User: The target is an acylphosphatase-like domain-containing protein from the TACK group.

Target sequence: MKKKIVLEGEKVNEILYKTFLLEKAESLNLRGLYVKDEDKKVEVFIEGEVLDIGRFTSEVEAGKYGVGAKIVKVEDYYGNVMKLESFYRILVLQYLAKIYDTVKENKY

Starting nanobody, numbered sequentially along the chain: QVQLVESGGGLVQAGGSLRLSCGASGTISSFFSIGWYRQASGKQRELVASIVLFVGKIYADSVKGRFTISRDNAKNTVYLQMNSLKPEDTAVYYCKAMAMEDLRLRSYWGQGTQVTVSS

Predicted starting complex, target first:
């Protein structure tokens, strides 16, 4: 099963919130996760078993994790959802880019 | 190959404090994330706190301001300092690490340590 979840919130675009989403997806044995940035919202694409997707959606709806996330929309999705490992690599690159920018600004 | 061993659980009065420790047999610096989950009787396991790539710290809203996650690379250990404990914090606490190994995300779990908070 594949779903698209649209989330709004002040901090839903932050890398730590996307990392929380990866932690939950992995802990619930989802097969796929991708988080696409929009202004003040994200589109969250998930793939997995029906019960696990339900648990993920409930955690996102109940879990506040300091970002004030609100589910705006949940719909069926028919495209491809990247594997958790692929999204993991995207997050690692984003962390490395933040570290690189910090080092460059310090000129050493 | 990686083993996680929790310690520091026990019985404590409400308002008290405990410090949980998680010793890892592998290098902590090799994990994407390492942290703590908990499972109360009859409930789903939930994320309590996690350290991501040594720079990010995630906390559940229910513990923010009361619990602090930290690490000591010299001791290869991750700590959860739990202050202002409430009966609702009663659970089995699990250390969990997540890493990329052989092109797969892998999870490592400790056996758990019981924390009981009496009123």
């Amino acid at each position: 099963m594949k779903k698209k979840i649209v989330l709004e919130g002040e901090k839903v675009n932050e890398i730590l919130y996307k990392t929380f989403l990866l932690e939950k997806a992995e802990s619930l044995n989802l097969r796929g996760l991708y988080v696409k940035d929009e202004d003040k919202k994200v589109e969250v694409f998930i793939e997995g078993e029906v019960l696990d997707i339900g648990r993920f959606t409930s955690e996102v709806e109940a879990g506040k994790y300091g970002v004030g996330a609100k589910i705006v929309k949940v719909e069926d999705y028919y495209g491809n959802v990247m594997k958790l490992e692929s999204f993991y690599r995207i997050l690692v690159l984003q962390y490395l880019a933040k570290i690189y920018d910090t080092v460059k600004e310090n000129k050493y | 190959q990686v083993q996680l061993v929790e310690s520091g659980g026990g019985l404590v009065q409400a308002g008290g404090s405990l410090r949980l420790s998680c010793g890892a047999s592998g290098t902590i610096s090799s994990f994407f994330s390492i942290g703590w989950y908990r499972q109360a009787s009859g409930k789903q396991r939930e994320l309590v706190a996690s350290i991501v790539l040594f720079v990010g710290k995630i906390y559940a809203d229910s513990v923010k301001g009361r619990f602090t996650i930290s690490r000591d690379n010299a001791k290869n250990t991750v700590y959860l300092q739990m202050n202002s404990l409430k009966p609702e914090d009663t659970a089995v606490y699990y250390c969990k690490a997540m890493a990329m190994e052989d092109l797969r995300l892998r999870s490592y779990w400790g056996q758990g340590t019981q924390v009981t908070v009496s009123s």

Advisor: All structures and effects on binding described here come from computational prediction, not measurement.

User: What does M100W+L103K in CDR3 do?

Advisor: It is predicted to impair binding severely. The binder's M100 rests against the target's helical E85 and Y88, while L103 only grazes E85 and R89. The variant cannot be placed reliably, so its new contacts are unknown. Tryptophan may be too bulky, but the lysine could also be responsible.

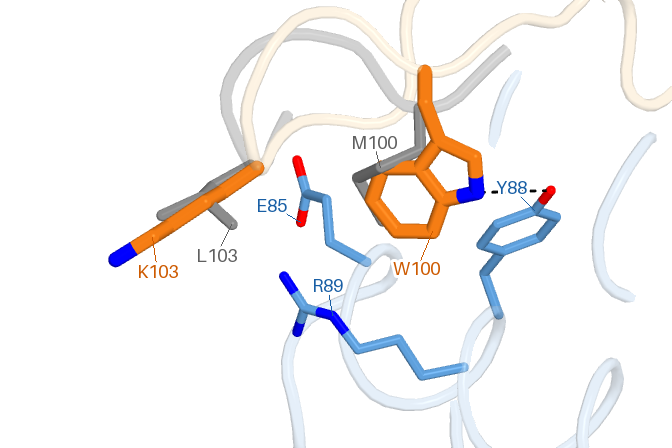
M100W+L103K near target E85, Y88 and R89, with old side chains gray, new ones orange and target residues blue. These views use one predicted model apiece and draw its polar contacts as dashes; the text goes by what most predictions agree on, which may be fewer bonds.

User: What about I58L+M98L?

Advisor: This pair is expected to hurt. In CDR2, I58 lies against the target's L16, T19, F20 and Y65, and in CDR3, M98 meets its L22 and E26. Both substitutions preserve hydrophobicity but alter shape, and no dependable model of the complex emerges to show which matters.

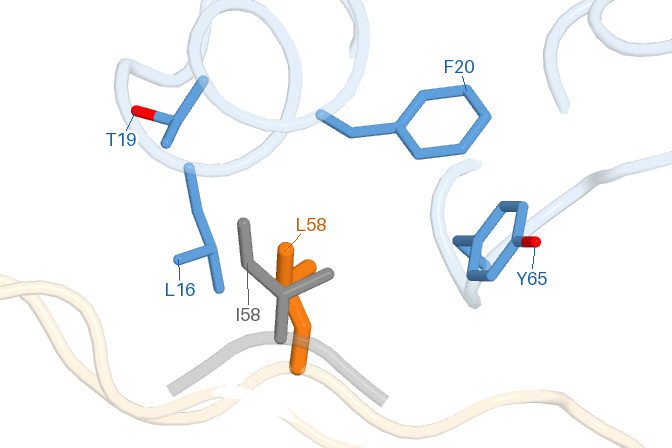
I58L beside target L16, T19, F20 and Y65.

User: And L103M+R104M, in CDR3?

Advisor: Predicted binding falls sharply. Both original residues just brush the target's E85, and L103 also skims R89. The variant's placement is uncertain, and such light contacts do not explain the loss, though removing a positive charge near E85 might contribute.

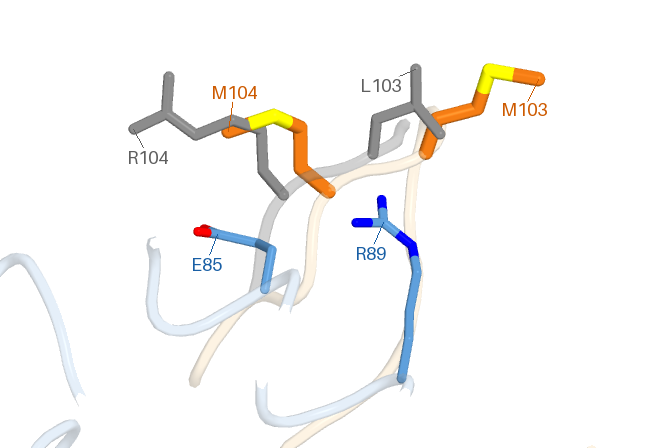
L103M+R104M near target E85 and R89, with the variant laid onto the earlier design's pose.

User: How does V55K+G56R+L105F+R106L fare?

Advisor: It is expected to hurt badly, and its binding mode is unresolved. In CDR2, V55 touches the target's Y95 and G56 grazes L16, so long, charged side chains arrive beside hydrophobic surface. In CDR3, L105 nestles against target L84, E85 and Y88, where a ring may fit poorly, while R106 hardly reaches E26.

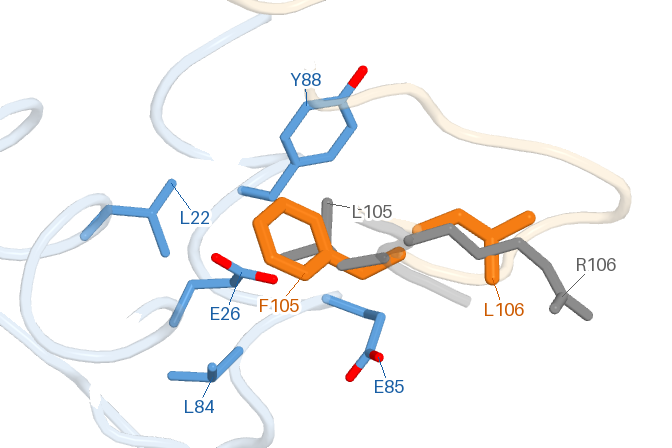
L105F and R106L near target L22, E26, L84, E85 and Y88, with the variant laid onto the earlier design's pose.

User: What happens with G56D+L105A?

Advisor: A large loss of binding is predicted, with no trustworthy pose. Alanine could keep the backbone hydrogen bond from L105 to the target's E85, but is probably too short to preserve the packing against L84 and Y88. G56D also puts a charge near target L16, so the blame cannot be assigned.

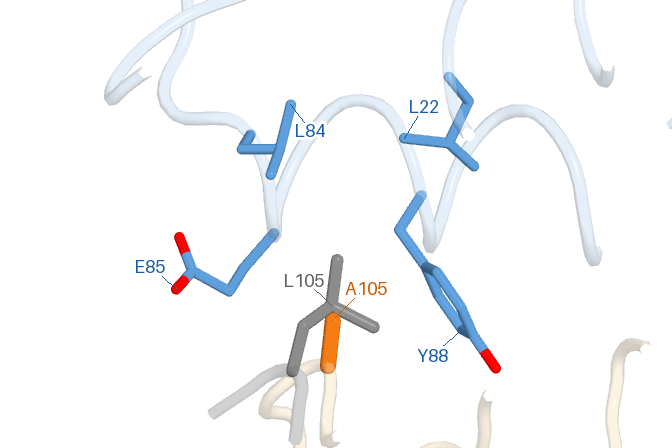
L105A beside target L22, L84, E85 and Y88.

User: And L103I+L105F?

Advisor: This is predicted to impair binding greatly. L103 has little contact to lose, which makes the replacement of L105, lodged against target L84, E85 and Y88, the likelier cause. That remains an inference, since the complex is poorly defined and neither substitution is tested alone.

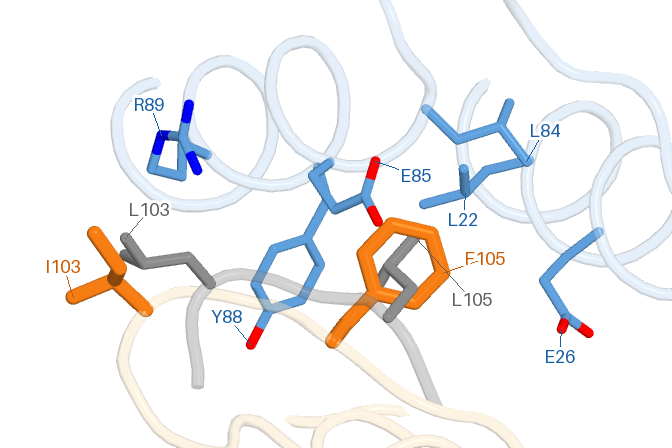
L103I+L105F near target L22, E26, L84, E85, Y88 and R89.

User: What does F32M+S33K+V55M+S107A do?

Advisor: It is expected to hurt considerably, leaving no credible pose. In CDR1, F32 spans the target's T19, L22, Y88, V92 and Y95, and S33 hydrogen-bonds to E23. In CDR3, S107 hydrogen-bonds to target E26. The variant removes the ring and both hydroxyls while lengthening V55 beside Y95, and any of these could be costly.

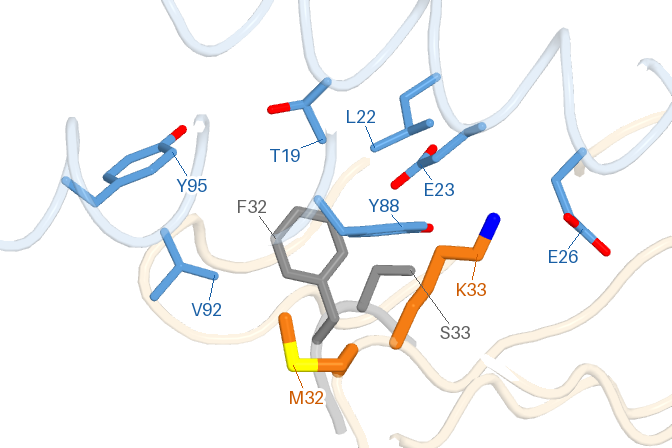
F32M and S33K near target T19, L22, E23, E26, Y88, V92 and Y95.

User: How about F32I+L103Y+R104H+L105I?

Advisor: The prediction is much weaker binding, with the placement in doubt. F32 and L105 both press against the target's Y88, and isoleucine, which branches close to the backbone, may reproduce neither fit. The substitutions at 103 and 104, on the fringe by target E85, cloud that reading.

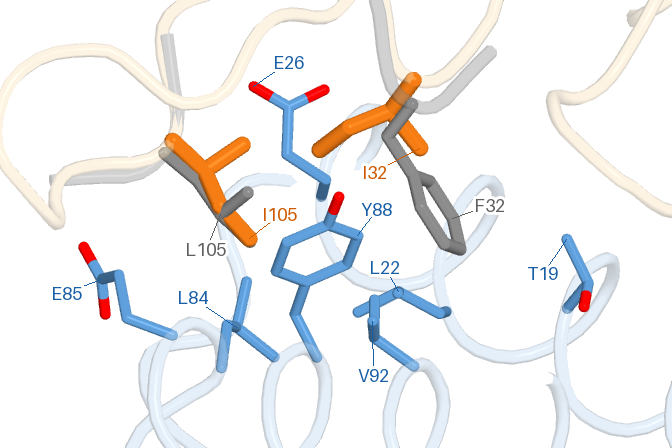
F32I and L105I near target T19, L22, E26, L84, E85, Y88 and V92.

User: And L53Y+R106L?

Advisor: These are predicted to impair binding. L53 in CDR2 leans on the target's Y95, and R106 sits at the margin near E26. Tyrosine adds bulk, and leucine removes a positive charge near an acidic residue, but the variant is modelled too uncertainly to confirm either explanation.

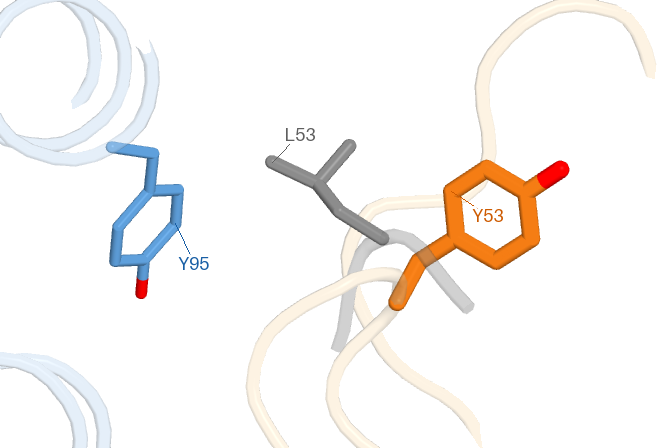
L53Y beside target Y95.

User: What about F32L+I58L?

Advisor: The combination is expected to hurt. Leucine may cover less of the target surface around T19, Y88 and V92 than F32 does, while I58L reshapes the side chain facing F20 and Y65. With no reliable structure, their effects cannot be separated.

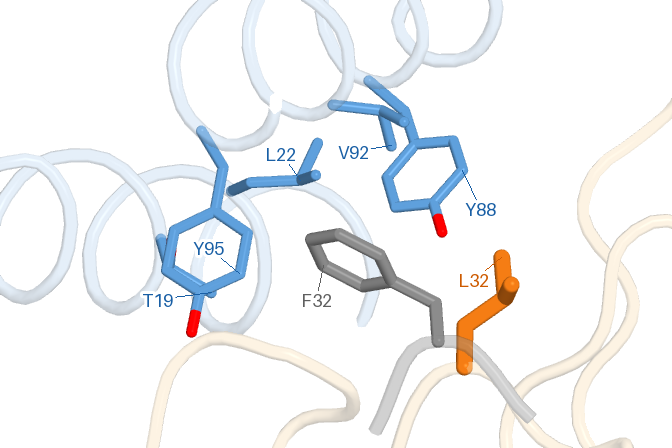
F32L beside target T19, L22, Y88, V92 and Y95.

User: How does F32M+L53F+G56T+R106T do?

Advisor: Binding is predicted to suffer heavily, and no pose is convincing. F32 and L53 both meet the target's Y95, so that patch loses one ring and gains another in a different place. G56 and R106 contribute little direct contact, although replacing glycine could also restrict the CDR2 backbone.

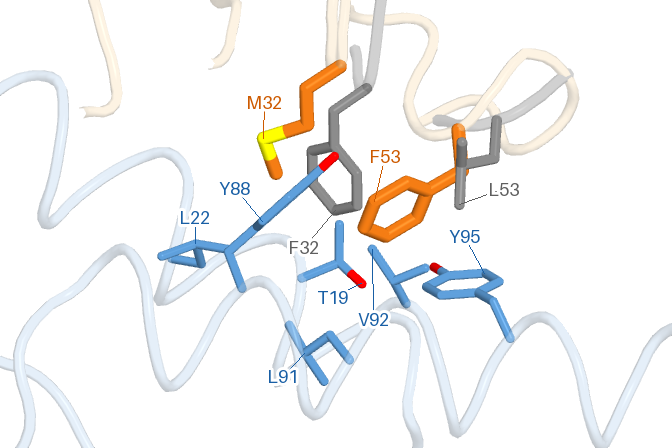
F32M and L53F near target T19, L22, Y88, L91, V92 and Y95.

User: What does K57S+S107R do?

Advisor: It is predicted to improve binding and becomes the baseline. In CDR3, R107 replaces serine's hydrogen bond to the target's E26 with a salt bridge and packing, a natural match for an acidic residue. In CDR2, S57 gives up lysine's faint touch on target L16.

The pose also shifts. F32 gains target E23 but leaves Y95, and in the framework, L47 reaches S27, Q44 trades packing for a hydrogen bond with R55, and Y37 loses its hydrogen bond to E23. Either substitution could drive the gain.

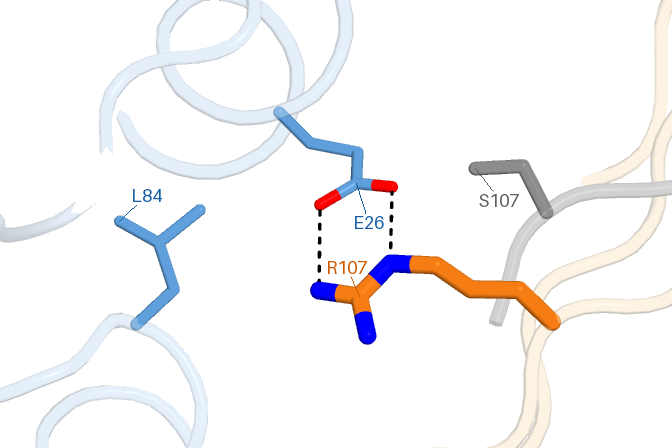
S107R near target E26 and L84.

User: And S33V+R107K on that baseline?

Advisor: This is expected to hurt a great deal, and the pose becomes unreliable. Valine lacks the hydroxyl with which S33 hydrogen-bonds to the target's E23. Lysine keeps the charge of R107 but may not reproduce its salt-bridge geometry with E26.

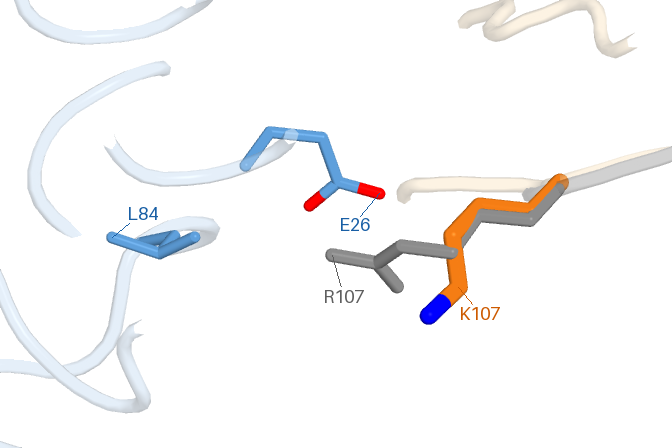
R107K near target E26 and L84, with the variant laid onto the earlier design's pose.

User: What about L103N+R104N?

Advisor: A steep drop in binding is predicted. In the current baseline, the L103 backbone hydrogen-bonds to the target's R89, and R104 forms a salt bridge with E85. Neutral asparagine cannot keep that bridge, a plausible cost, though the variant's own contacts are undetermined.

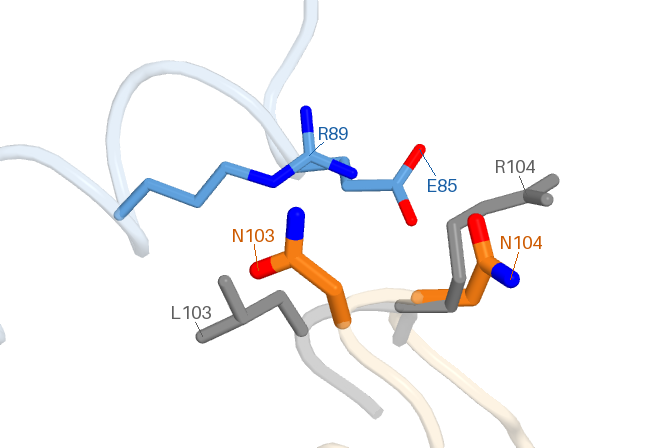
L103N+R104N near target E85 and R89, with the variant laid onto the earlier design's pose.

User: And I58A+R104Y?

Advisor: It is predicted to impair binding markedly, with no well-defined complex. Alanine removes most of the side chain that I58 sets against the target's F20, and tyrosine forfeits the charge pairing with E85. Either loss might account for the result.

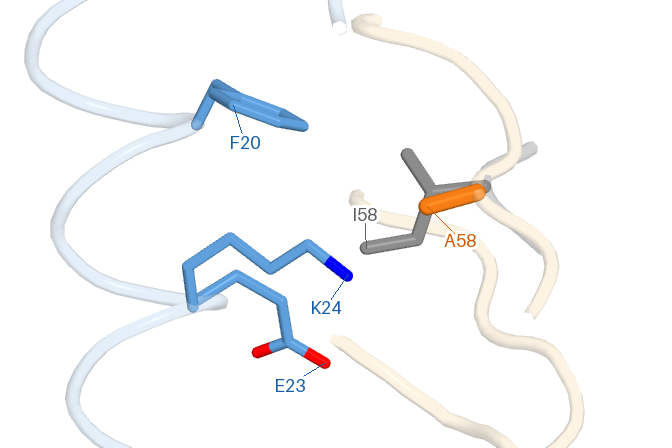
I58A near target F20, E23 and K24, with the variant laid onto the earlier design's pose.

User: How does F54D+M98F+L103G+R107S fare?

Advisor: It is expected to help, and it is carried forward as the baseline. M98 touches only the target's E26, whereas the broader F98 ring covers L22, E23 and E26 along one helix. In CDR2, D54 swaps packing against target Y95 for a hydrogen bond to it. G103 loses the backbone bond to R89, and S107 returns to hydrogen bonding with E26, so the arginine's salt bridge is dispensable here.

The binder shifts again. F32 moves off target L22 and E23 onto L91 and V92, L47 reaches Y65, and Y37 leaves S27. No single substitution can take the credit.

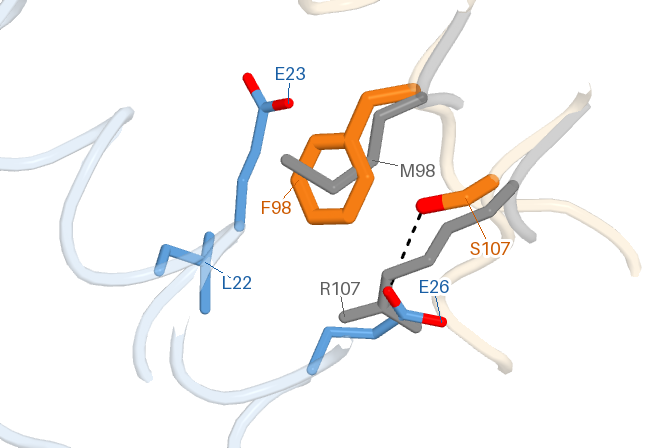
M98F and R107S near target L22, E23 and E26, with the old binder laid onto the new pose.

User: What does F32L+D54A+I58L+G103L do?

Advisor: Predicted binding weakens. F32 reaches the target's T19, Y88, L91 and V92, but the smaller L32 retains only Y88, and A54 cannot hydrogen-bond to Y95. L58 moves from target Y65 to L16 and F20, while L103, like glycine, merely skims E85.

Elsewhere, the binder's Y37 and K96 gain contacts with E23, and A60 loses Y65. The losses at 32 and 54 seem the likeliest causes.

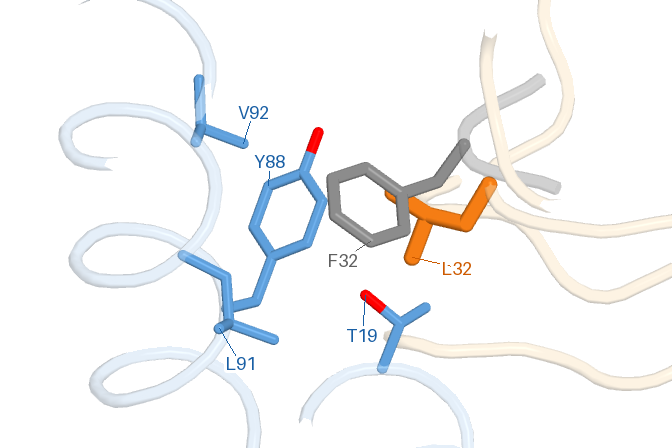
F32L beside target T19, Y88, L91 and V92.

User: And F98H+G103T?

Advisor: This is expected to hurt substantially. H98 keeps the target's E23 and E26 and adds a hydrogen bond to E26, but loses L22, while T103 makes no lasting contact. The binder's K96 switches its salt bridge from E23 to E26, and L47 and A60 both lose Y65.

New contacts from binder S50 to E23 and from I58 to F20 apparently fail to compensate. Position 98 may be better served by a nonpolar ring, though G103T could contribute.

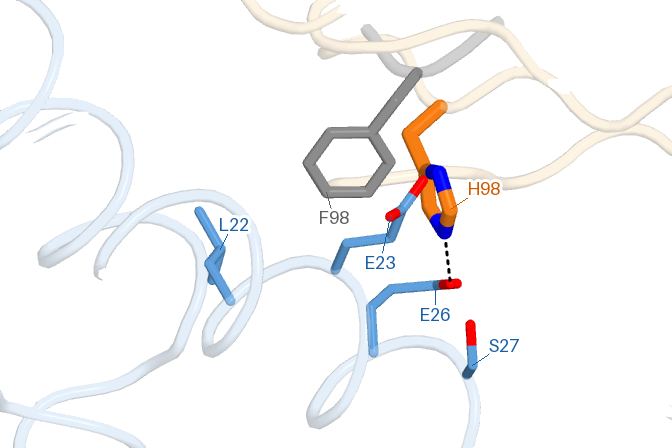
F98H near target L22, E23, E26 and S27.

User: What about I58L+D102S?

Advisor: The pair is predicted to improve binding and becomes the baseline. I58 touches the target's Y65, while L58 bridges both F20 and Y65, aromatic partners that suit a hydrophobic side chain. Position 102 in CDR3 stays out of sustained contact, so any effect of removing its negative charge is presumably indirect. I58L also appears in variants that fare worse, so its value may depend on the accompanying residues.

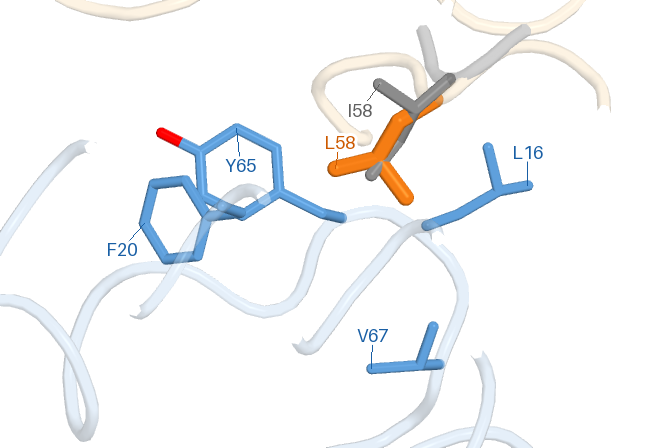
I58L beside target L16, F20, Y65 and V67.

User: Which design is best overall, and what does this target want from a binder?

Advisor: The best carries F54D+K57S+I58L+M98F+D102S+L103G. It is predicted to bind far better than the starting nanobody, with a confidently modelled interface.

Final sequence: QVQLVESGGGLVQAGGSLRLSCGASGTISSFFSIGWYRQASGKQRELVASIVLDVGSLYADSVKGRFTISRDNAKNTVYLQMNSLKPEDTAVYYCKAFAMESGRLRSYWGQGTQVTVSS

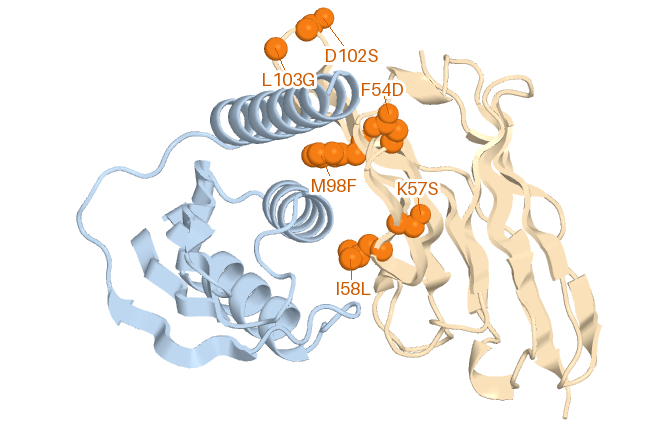
The whole final complex, with the target pale blue, the binder pale orange and side chains that differ from the start as orange spheres.

The predictions favor hydrophobic coverage of the target's helices. The binder's F32 lies across T19, Y88, L91 and V92, F98 covers L22, E23 and E26, and M100 and L105 meet E85 and Y88, with L105 also reaching L22 and L84. In CDR2, V52, L53 and V55 cover the target's L16, T19 and Y95. L58 and framework L47 join target F20 to the Y65 loop, which A60 and D61 also engage.

Around that packing, the favored polar groups are a small hydroxyl at binder position 33 and a lysine at 96 for the target's E23, serine at 107 for E26, and aspartate at 54 for Y95.

The predictions argue against giving up the ring at 32, replacing L105 or S33, putting histidine at 98, or removing the positive charge at 104. Each of those substitutions appears only alongside others, so these cautions are inferences from the combinations.